# Mutating an antibody Fv against an EF-hand domain-containing protein

The binder covers a mostly helical surface on an EF-hand domain-containing protein from a Chloroflexota bacterium. The site joins the start of the target sequence to a central stretch, and mixes hydrophobic side chains with polar and charged ones.

Target sequence, possibly one domain of the protein: MSKTFDELMKVLDEKGKIEDEVAKKIIEEHGALSDEEKKQLASAIKMKKALTESKDDADKKDDGEVGMDDYLAALSVMDSDDASEEDKKKAKEAIEKFESQ

Starting Fv: VH: DVQLQESGPSLVKPSQTLSLTCSVTGDSVRNNGWSWIRKFPGNRLEYMGYVNRRGKTYYNPSLKSRISITRDTSKNQYYLDLNSVTTEDTATYYCANNMLYYWGQGTLVTVSA VL: DIVLTQSPATLSVTPGNSVSLSCRASQSILKNLHWYQQKSHESPRLLIKYAYMRASGIPSRFRGRGRGTRFRLSINSVETEDFGMYFCQQANQLPFTFGGGTKLEIK

Modelled complex:
Amino acid sequence: MSKTFDELMKVLDEKGKIEDEVAKKIIEEHGALSDEEKKQLASAIKMKKALTESKDDADKKDDGEVGMDDYLAALSVMDSDDASEEDKKKAKEAIEKFESQ
Amino acid sequence: DVQLQESGPSLVKPSQTLSLTCSVTGDSVRNNGWSWIRKFPGNRLEYMGYVNRRGKTYYNPSLKSRISITRDTSKNQYYLDLNSVTTEDTATYYCANNMLYYWGQGTLVTVSA
Amino acid sequence: DIVLTQSPATLSVTPGNSVSLSCRASQSILKNLHWYQQKSHESPRLLIKYAYMRASGIPSRFRGRGRGTRFRLSINSVETEDFGMYFCQQANQLPFTFGGGTKLEIK
């Protein structure tokens, strides 16, 4: 597992979530995640959110930004054999928006 | 540091409700999610369910409608109720945080006529 | 439910020697596997998170590896305080499930 993955997992463990600016900084500093690392991180985030839920979820700004959780979910949709064409189109748009932010 | 402590009866009769309390120190019950786990004779562990910080619950389907997990944020406690117990519910019961990183000491509950 | 099968059921070792404990899942769980130690009359103690990450305060002689369906916990140079039960637990899906345990005992 990469340094990027280890740092993101530490943040998730300590804070219960990964803030978008923290994720971007870690990725800029240590490089991109592999596909395997993305799947593992997405699975861990989904479970952690279901179990503990972040204090800040209710206060999230809906300004059209794509967060780390949404980005990882979109990558999973693009990797799915079962996803509809419409779902893949929406996922691709989310991926492109997150990467341009 | 988070500490958890189970309390309640050590003996319950069949068909009654098993009721346990978990007292939490070092964190607010409101701030996290909390689980119950039990360990049967013979070292088999079973995850029972949780209450999350929004007050929503999950229950293992193996327990169906017999289980209820609730909390009291003013007392900093959360609770397990298991209805209609049988001798097969004899186990050591543990409270834990939802990630299962911190566990209580466990309390043995025997279900016997 | 995901079934975790631990082997061996009992492992006898002389202090100072190294051991490896096995946990196998009935389906892929990625790296969503945790390892716990439980000594007599104590609560479970988290050792390893996500197959490989040592929990806080866990000595480096404990090492986890694996992914998918096959996982191992290694203990290098077993110390006398290491004897007890070891459990794996999957965190891939609810309900969480546990292996049947491996008892580590003095030879």

All structures and binding outcomes here come from a model's predictions, with nothing measured in an assay. HC and LC mark the binder's heavy and light chains, numbered sequentially rather than by an antibody scheme. Each trial adds one mutation to the best design so far, called the reference, and only improvements are carried forward.

## Trial 1: LC R54L

LC Arg54, in CDR-L2, has no steady contact with the target. For R54L, the predicted outcome is essentially no change in affinity. Leucine finds no partner either, which probably explains the tolerance.

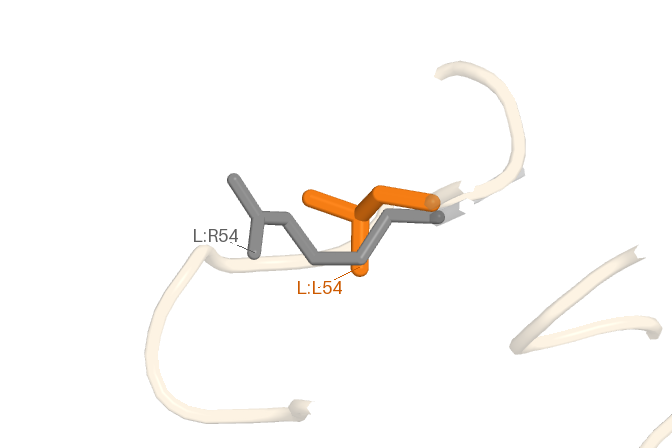
LC R54L, with the old side chain gray and the new one orange; target residues, blue in other close-ups, are too distant to be drawn. Dashes in these pictures mark polar contacts in a single prediction; the description keeps to bonds found in a majority of the models.

## Trial 2: LC N32L

LC Asn32, in CDR-L1, hydrogen bonds to target Gln40 and Ser43. The N32L variant's predicted grip is far looser than the reference's. The model cannot place this variant with confidence. Leucine's side chain cannot hydrogen bond, so a polar anchor has probably been lost.

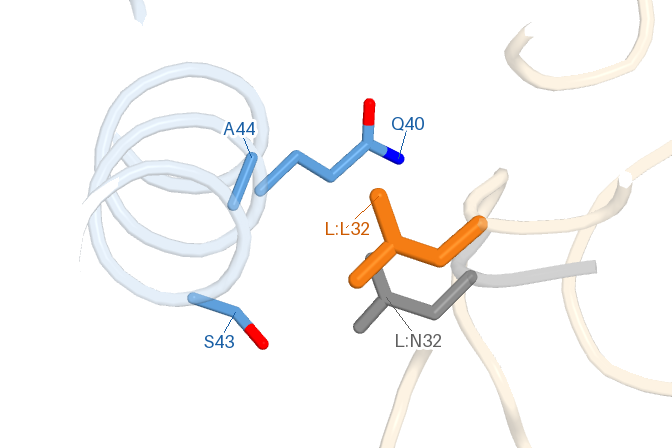
LC N32L with target Gln40, Ser43 and Ala44.

## Trial 3: LC K31L

LC Lys31, in CDR-L1, rests against target Met1 and Gln40, and its backbone hydrogen bonds to the latter. Introducing K31L greatly raises predicted affinity, and the variant becomes the reference. Leucine keeps those contacts and adds target Phe5, suggesting that this hydrophobic patch prefers an uncharged, nonpolar neighbor.

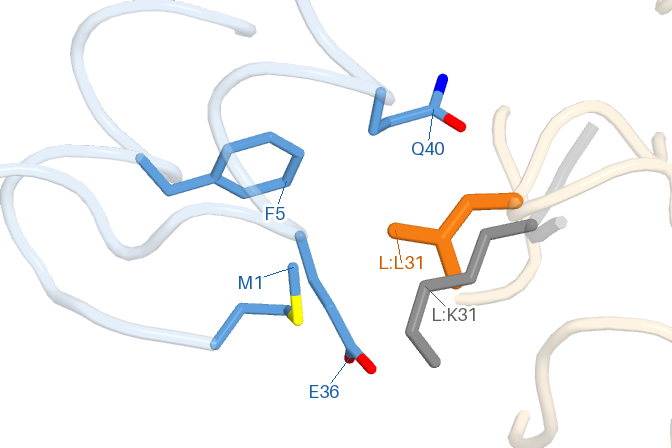
LC K31L with target Met1, Phe5, Glu36 and Gln40.

## Trial 4: LC F96L

LC Phe96, in CDR-L3, lies against target Met47 and Leu51. Grafting F96L onto the reference loosens its modelled grip. Leucine only grazes Met47 and loses Leu51. Although LC Leu94 now meets target Met47, the smaller side chain probably leaves this patch poorly covered.

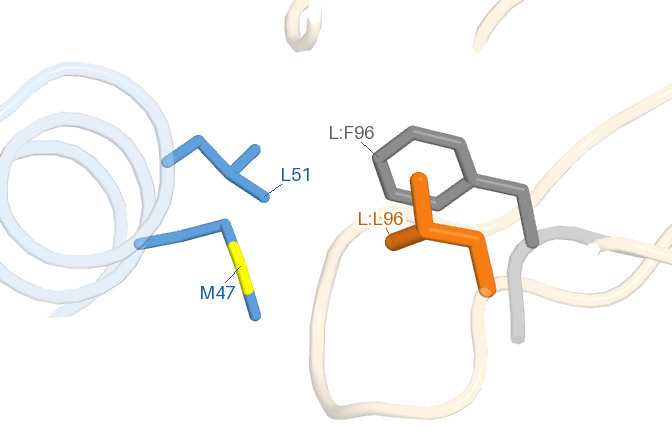
LC F96L with target Met47 and Leu51.

## Trial 5: LC A91E

LC Ala91, in CDR-L3, just brushes target Met47. With A91E, predicted affinity stays about the same. Glutamate contacts target Met47 and forms a salt bridge with target Lys48, which also gains hydrogen bonds from HC Tyr101 and LC Tyr50, while HC Arg53 leaves target Glu53. The cost of stripping water from the charges may cancel the gains.

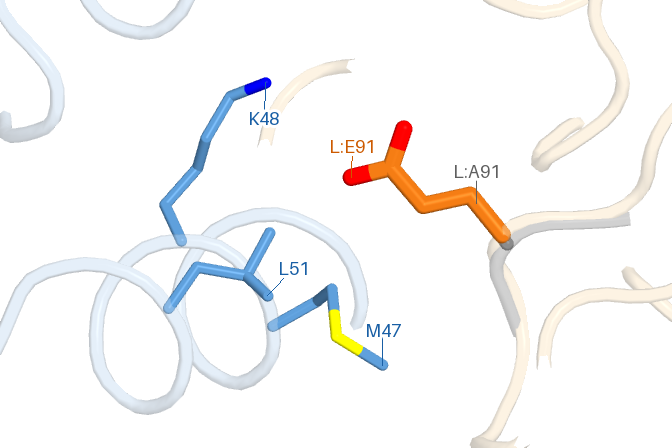
LC A91E with target Met47, Lys48 and Leu51.

## Trial 6: LC K49R

LC Lys49, a framework residue, forms a salt bridge with target Asp13. The K49R variant's computed grip is looser than before. Arginine keeps the bridge, and HC Arg53 gains a hydrogen bond to the backbone of target Thr52, so the contacts do not explain the loss.

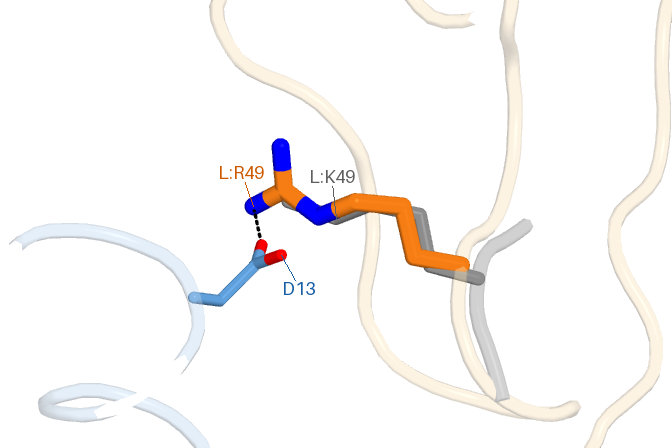
LC K49R with target Asp13.

## Trial 7: HC N52K

HC Asn52, in CDR-H2, touches and hydrogen bonds to target Glu53. Introducing N52K raises predicted affinity, so it joins LC K31L in the reference.

Lysine hydrogen bonds to the backbone of target Ala50 and Glu53 and lies along Leu51, Thr52 and Glu53. Nearby, HC Arg53 and Arg54 leave target Glu53, and Arg54 pairs with target Asp57 instead. Lysine's long, slender chain plausibly suits this spot where a helix turns into a loop.

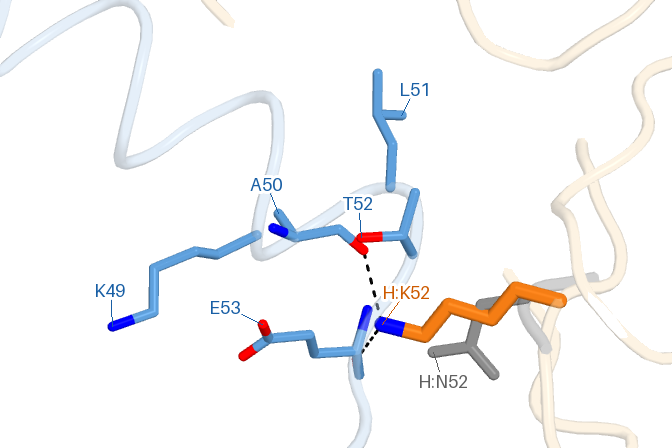
HC N52K with target Lys49 through Glu53.

## Trial 8: LC M53V

LC Met53, in CDR-L2, sits against target Met9. Adding M53V to the reference weakens its predicted hold. Valine makes no lasting contact, probably because it is too short. LC Tyr52 also loses target Phe5, and HC Arg54 trades its bridge to target Asp57 for contact with Ser54.

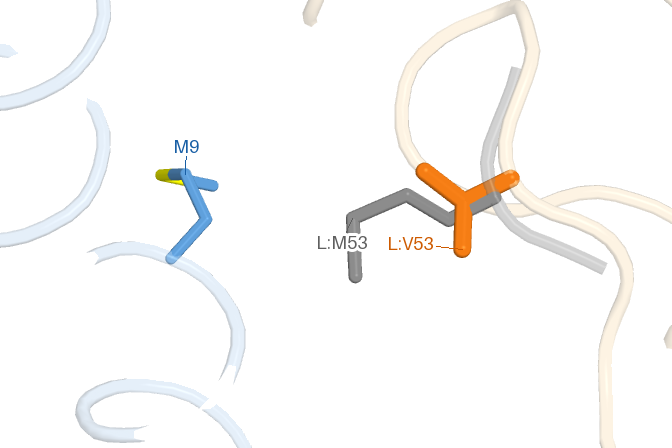
LC M53V with target Met9.

## Trial 9: HC M99L

HC Met99, in CDR-H3, leans on target Lys48. The prediction for M99L is about the same affinity. Although contacts shift elsewhere, leucine meets the same lysine, suggesting that either nonpolar side chain can cover its hydrocarbon stem.

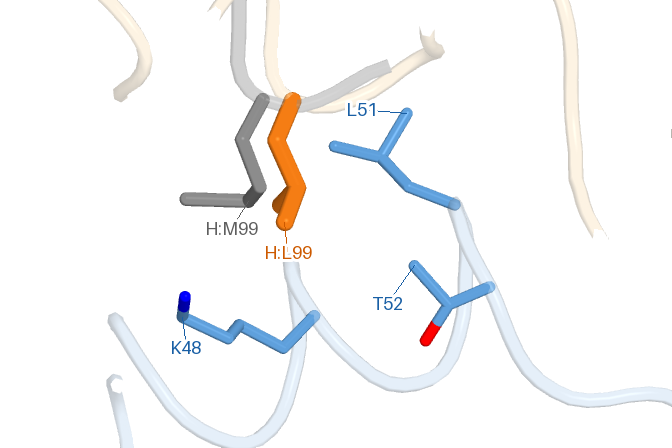
HC M99L with target Lys48, Leu51 and Thr52.

## Trial 10: HC R53D

HC Arg53, in CDR-H2, only skims target Thr52 and Asp57. The R53D variant's modelled grip is hardly tighter or looser. Aspartate touches target Glu53, while HC Lys52 loses some packing and HC Arg54 its salt bridge. Tolerance of a charge reversal suggests that this position contributes little.

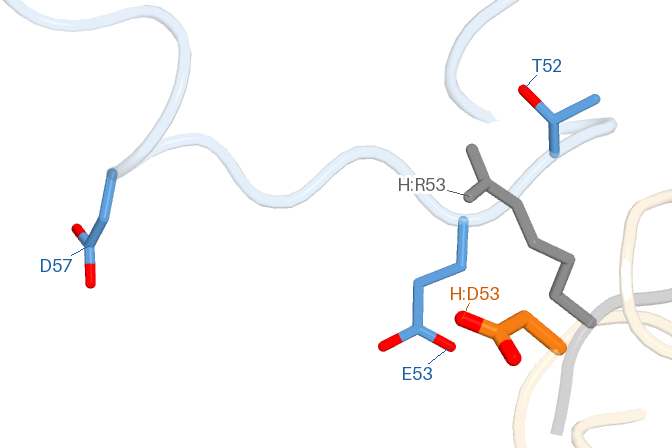
HC R53D with target Thr52, Glu53 and Asp57.

## Trial 11: LC M53R

The reference still has LC Met53 against target Met9. Introducing M53R keeps predicted affinity about level. Arginine retains that contact and adds a salt bridge to target Asp6 and a hydrogen bond to its backbone, while HC Arg54 loses its bridge. Taken with valine, this suggests that reaching Met9 matters more than adding charge.

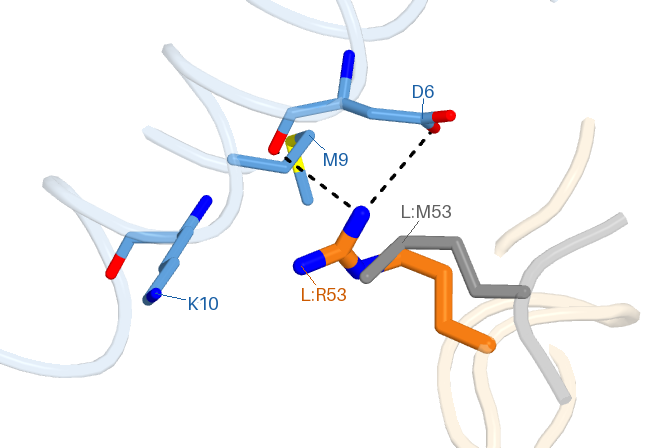
LC M53R with target Asp6, Met9 and Lys10.

## Trial 12: LC K49Y

LC Lys49 pairs with target Asp13. Grafting K49Y onto the reference sharply loosens its predicted grip. No reliable bound arrangement emerges. Lost charge and added bulk may both hurt, since arginine's result suggests that charge alone is not enough.

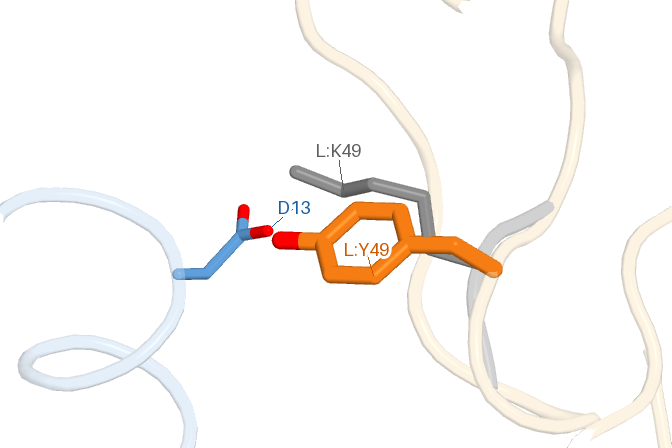
LC K49Y with target Asp13, the variant laid onto the earlier design's pose.

## Trial 13: LC F96R

LC Phe96 covers target Met47 and Leu51. For F96R, the predicted outcome is a loss of affinity. Arginine keeps only Leu51, and among other shifts, HC Lys52 and LC Leu31 each lose a hydrogen bond. As with leucine, the likely shortcoming is the lack of a broad nonpolar ring spanning both target residues.

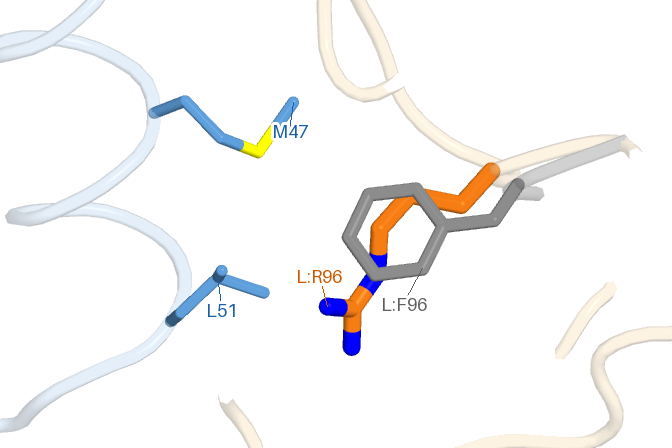
LC F96R with target Met47 and Leu51.

## Trial 14: HC K52R

HC Lys52 bonds to the backbone of target Ala50 and Glu53 and lies along Leu51 through Glu53. The K52R variant's predicted grip is looser. Arginine keeps both bonds but packs only against Leu51, and HC Arg54 loses its bridge to target Asp57. The broad, flat tip may fit less well.

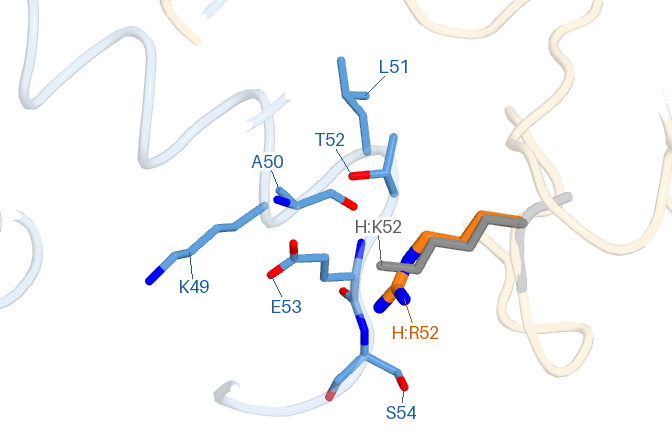
HC K52R with target Lys49 through Ser54.

## Trial 15: HC K52I

HC Lys52 offers the same stretch both packing and hydrogen bonds. Introducing K52I roughly preserves computed affinity, and lysine stays in the reference. Isoleucine touches only target Leu51, suggesting that a compact aliphatic side chain can make up for the missing bonds.

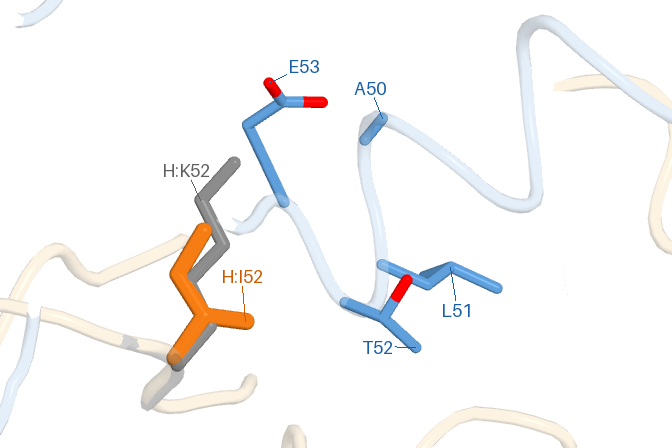
HC K52I with target Ala50 through Glu53, the old binder laid onto the new pose.

## Trial 16: HC K52Y

HC Lys52 holds the target backbone alongside HC Tyr50 and Asn98. Placing K52Y in the reference greatly loosens its modelled grip. The new tyrosine touches target Leu51, Glu53 and Ser54. HC Asn98 loses its bond to the backbone of target Leu51, and HC Tyr50 switches there from target Ala50. The bulky ring probably disturbs this network.

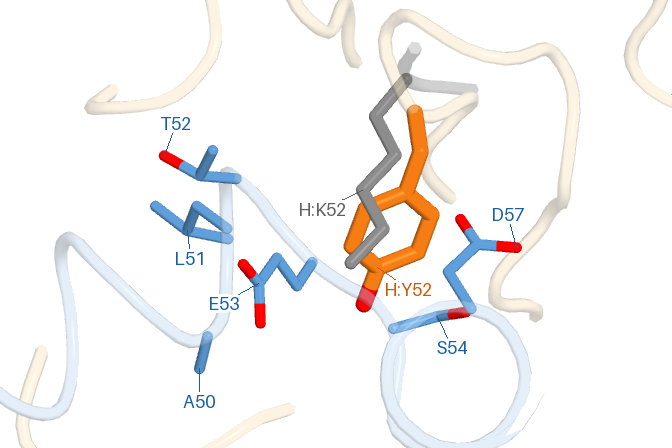
HC K52Y with target Ala50 through Ser54 and Asp57, the old binder laid onto the new pose.

## Trial 17: LC L31M

LC Leu31 contacts target Met1, Phe5 and Gln40, its backbone bonding to Gln40. For L31M, the predicted outcome is a gain of affinity, making this the reference. Methionine keeps the same partners, while LC Met53 gains target Lys10 and Asp13. The unbranched chain may settle better into the patch, though its own contacts do not show why.

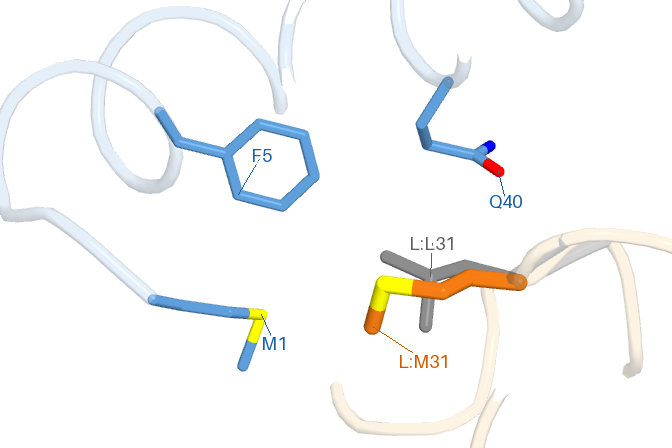
LC L31M with target Met1, Phe5 and Gln40, the old binder laid onto the new pose.

## Trial 18: HC R54L

HC Arg54, in CDR-H2, now touches target Ser54 and pairs with Asp56. Grafting R54L onto the reference leaves its predicted grip about unchanged. Leucine meets target Glu53 instead, while HC Lys52 loses a hydrogen bond and HC Arg53 its bridge to target Asp57. These shifting charge pairs probably add little.

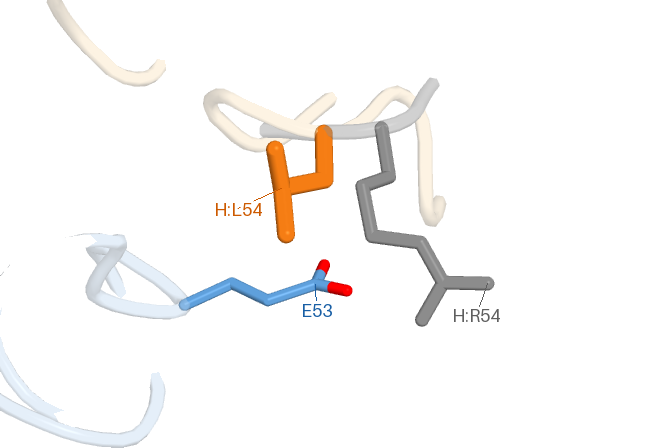
HC R54L with target Glu53, the old binder laid onto the new pose.

## The resulting design

The best design carries HC N52K and LC K31M, the latter reached through leucine. It is predicted to bind far better than the starting Fv, with a confidently modelled interface.

Final Fv: VH: DVQLQESGPSLVKPSQTLSLTCSVTGDSVRNNGWSWIRKFPGNRLEYMGYVKRRGKTYYNPSLKSRISITRDTSKNQYYLDLNSVTTEDTATYYCANNMLYYWGQGTLVTVSA VL: DIVLTQSPATLSVTPGNSVSLSCRASQSILMNLHWYQQKSHESPRLLIKYAYMRASGIPSRFRGRGRGTRFRLSINSVETEDFGMYFCQQANQLPFTFGGGTKLEIK

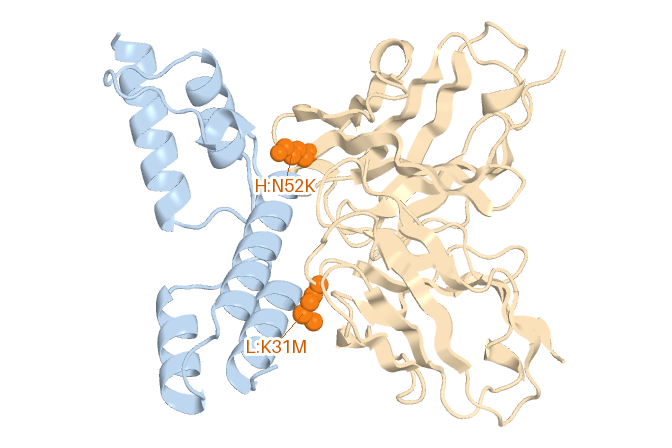
The whole final complex, with the target pale blue, the binder pale orange and the side chains that differ from the start as orange spheres.

## What this target wants from a binder

The predictions favor polar anchors combined with well-fitted hydrophobic contacts. The apparent anchors are LC Asn32, bonding to target Gln40 and Ser43, and LC Lys49, pairing with target Asp13. Against target Met1 and Phe5, LC position 31 does best with methionine, followed by leucine. Target Met47 and Leu51 favor the ring of LC Phe96, and target Met9 favors a long side chain, methionine or arginine, at LC position 53.

Beside target Leu51, the predictions favor lysine or isoleucine at HC position 52, with the bonds from HC Tyr50 and Asn98 to the target backbone left intact. The substitutions tried at LC positions 54 and 91 and HC positions 53, 54 and 99 make little difference.

The predictions disfavor leucine at LC position 32, arginine and especially tyrosine at LC position 49 or HC position 52, valine at LC position 53, and leucine or arginine at LC position 96. Extra salt bridges alone bring no predicted gain, so side-chain fit appears to be the better guide on this surface.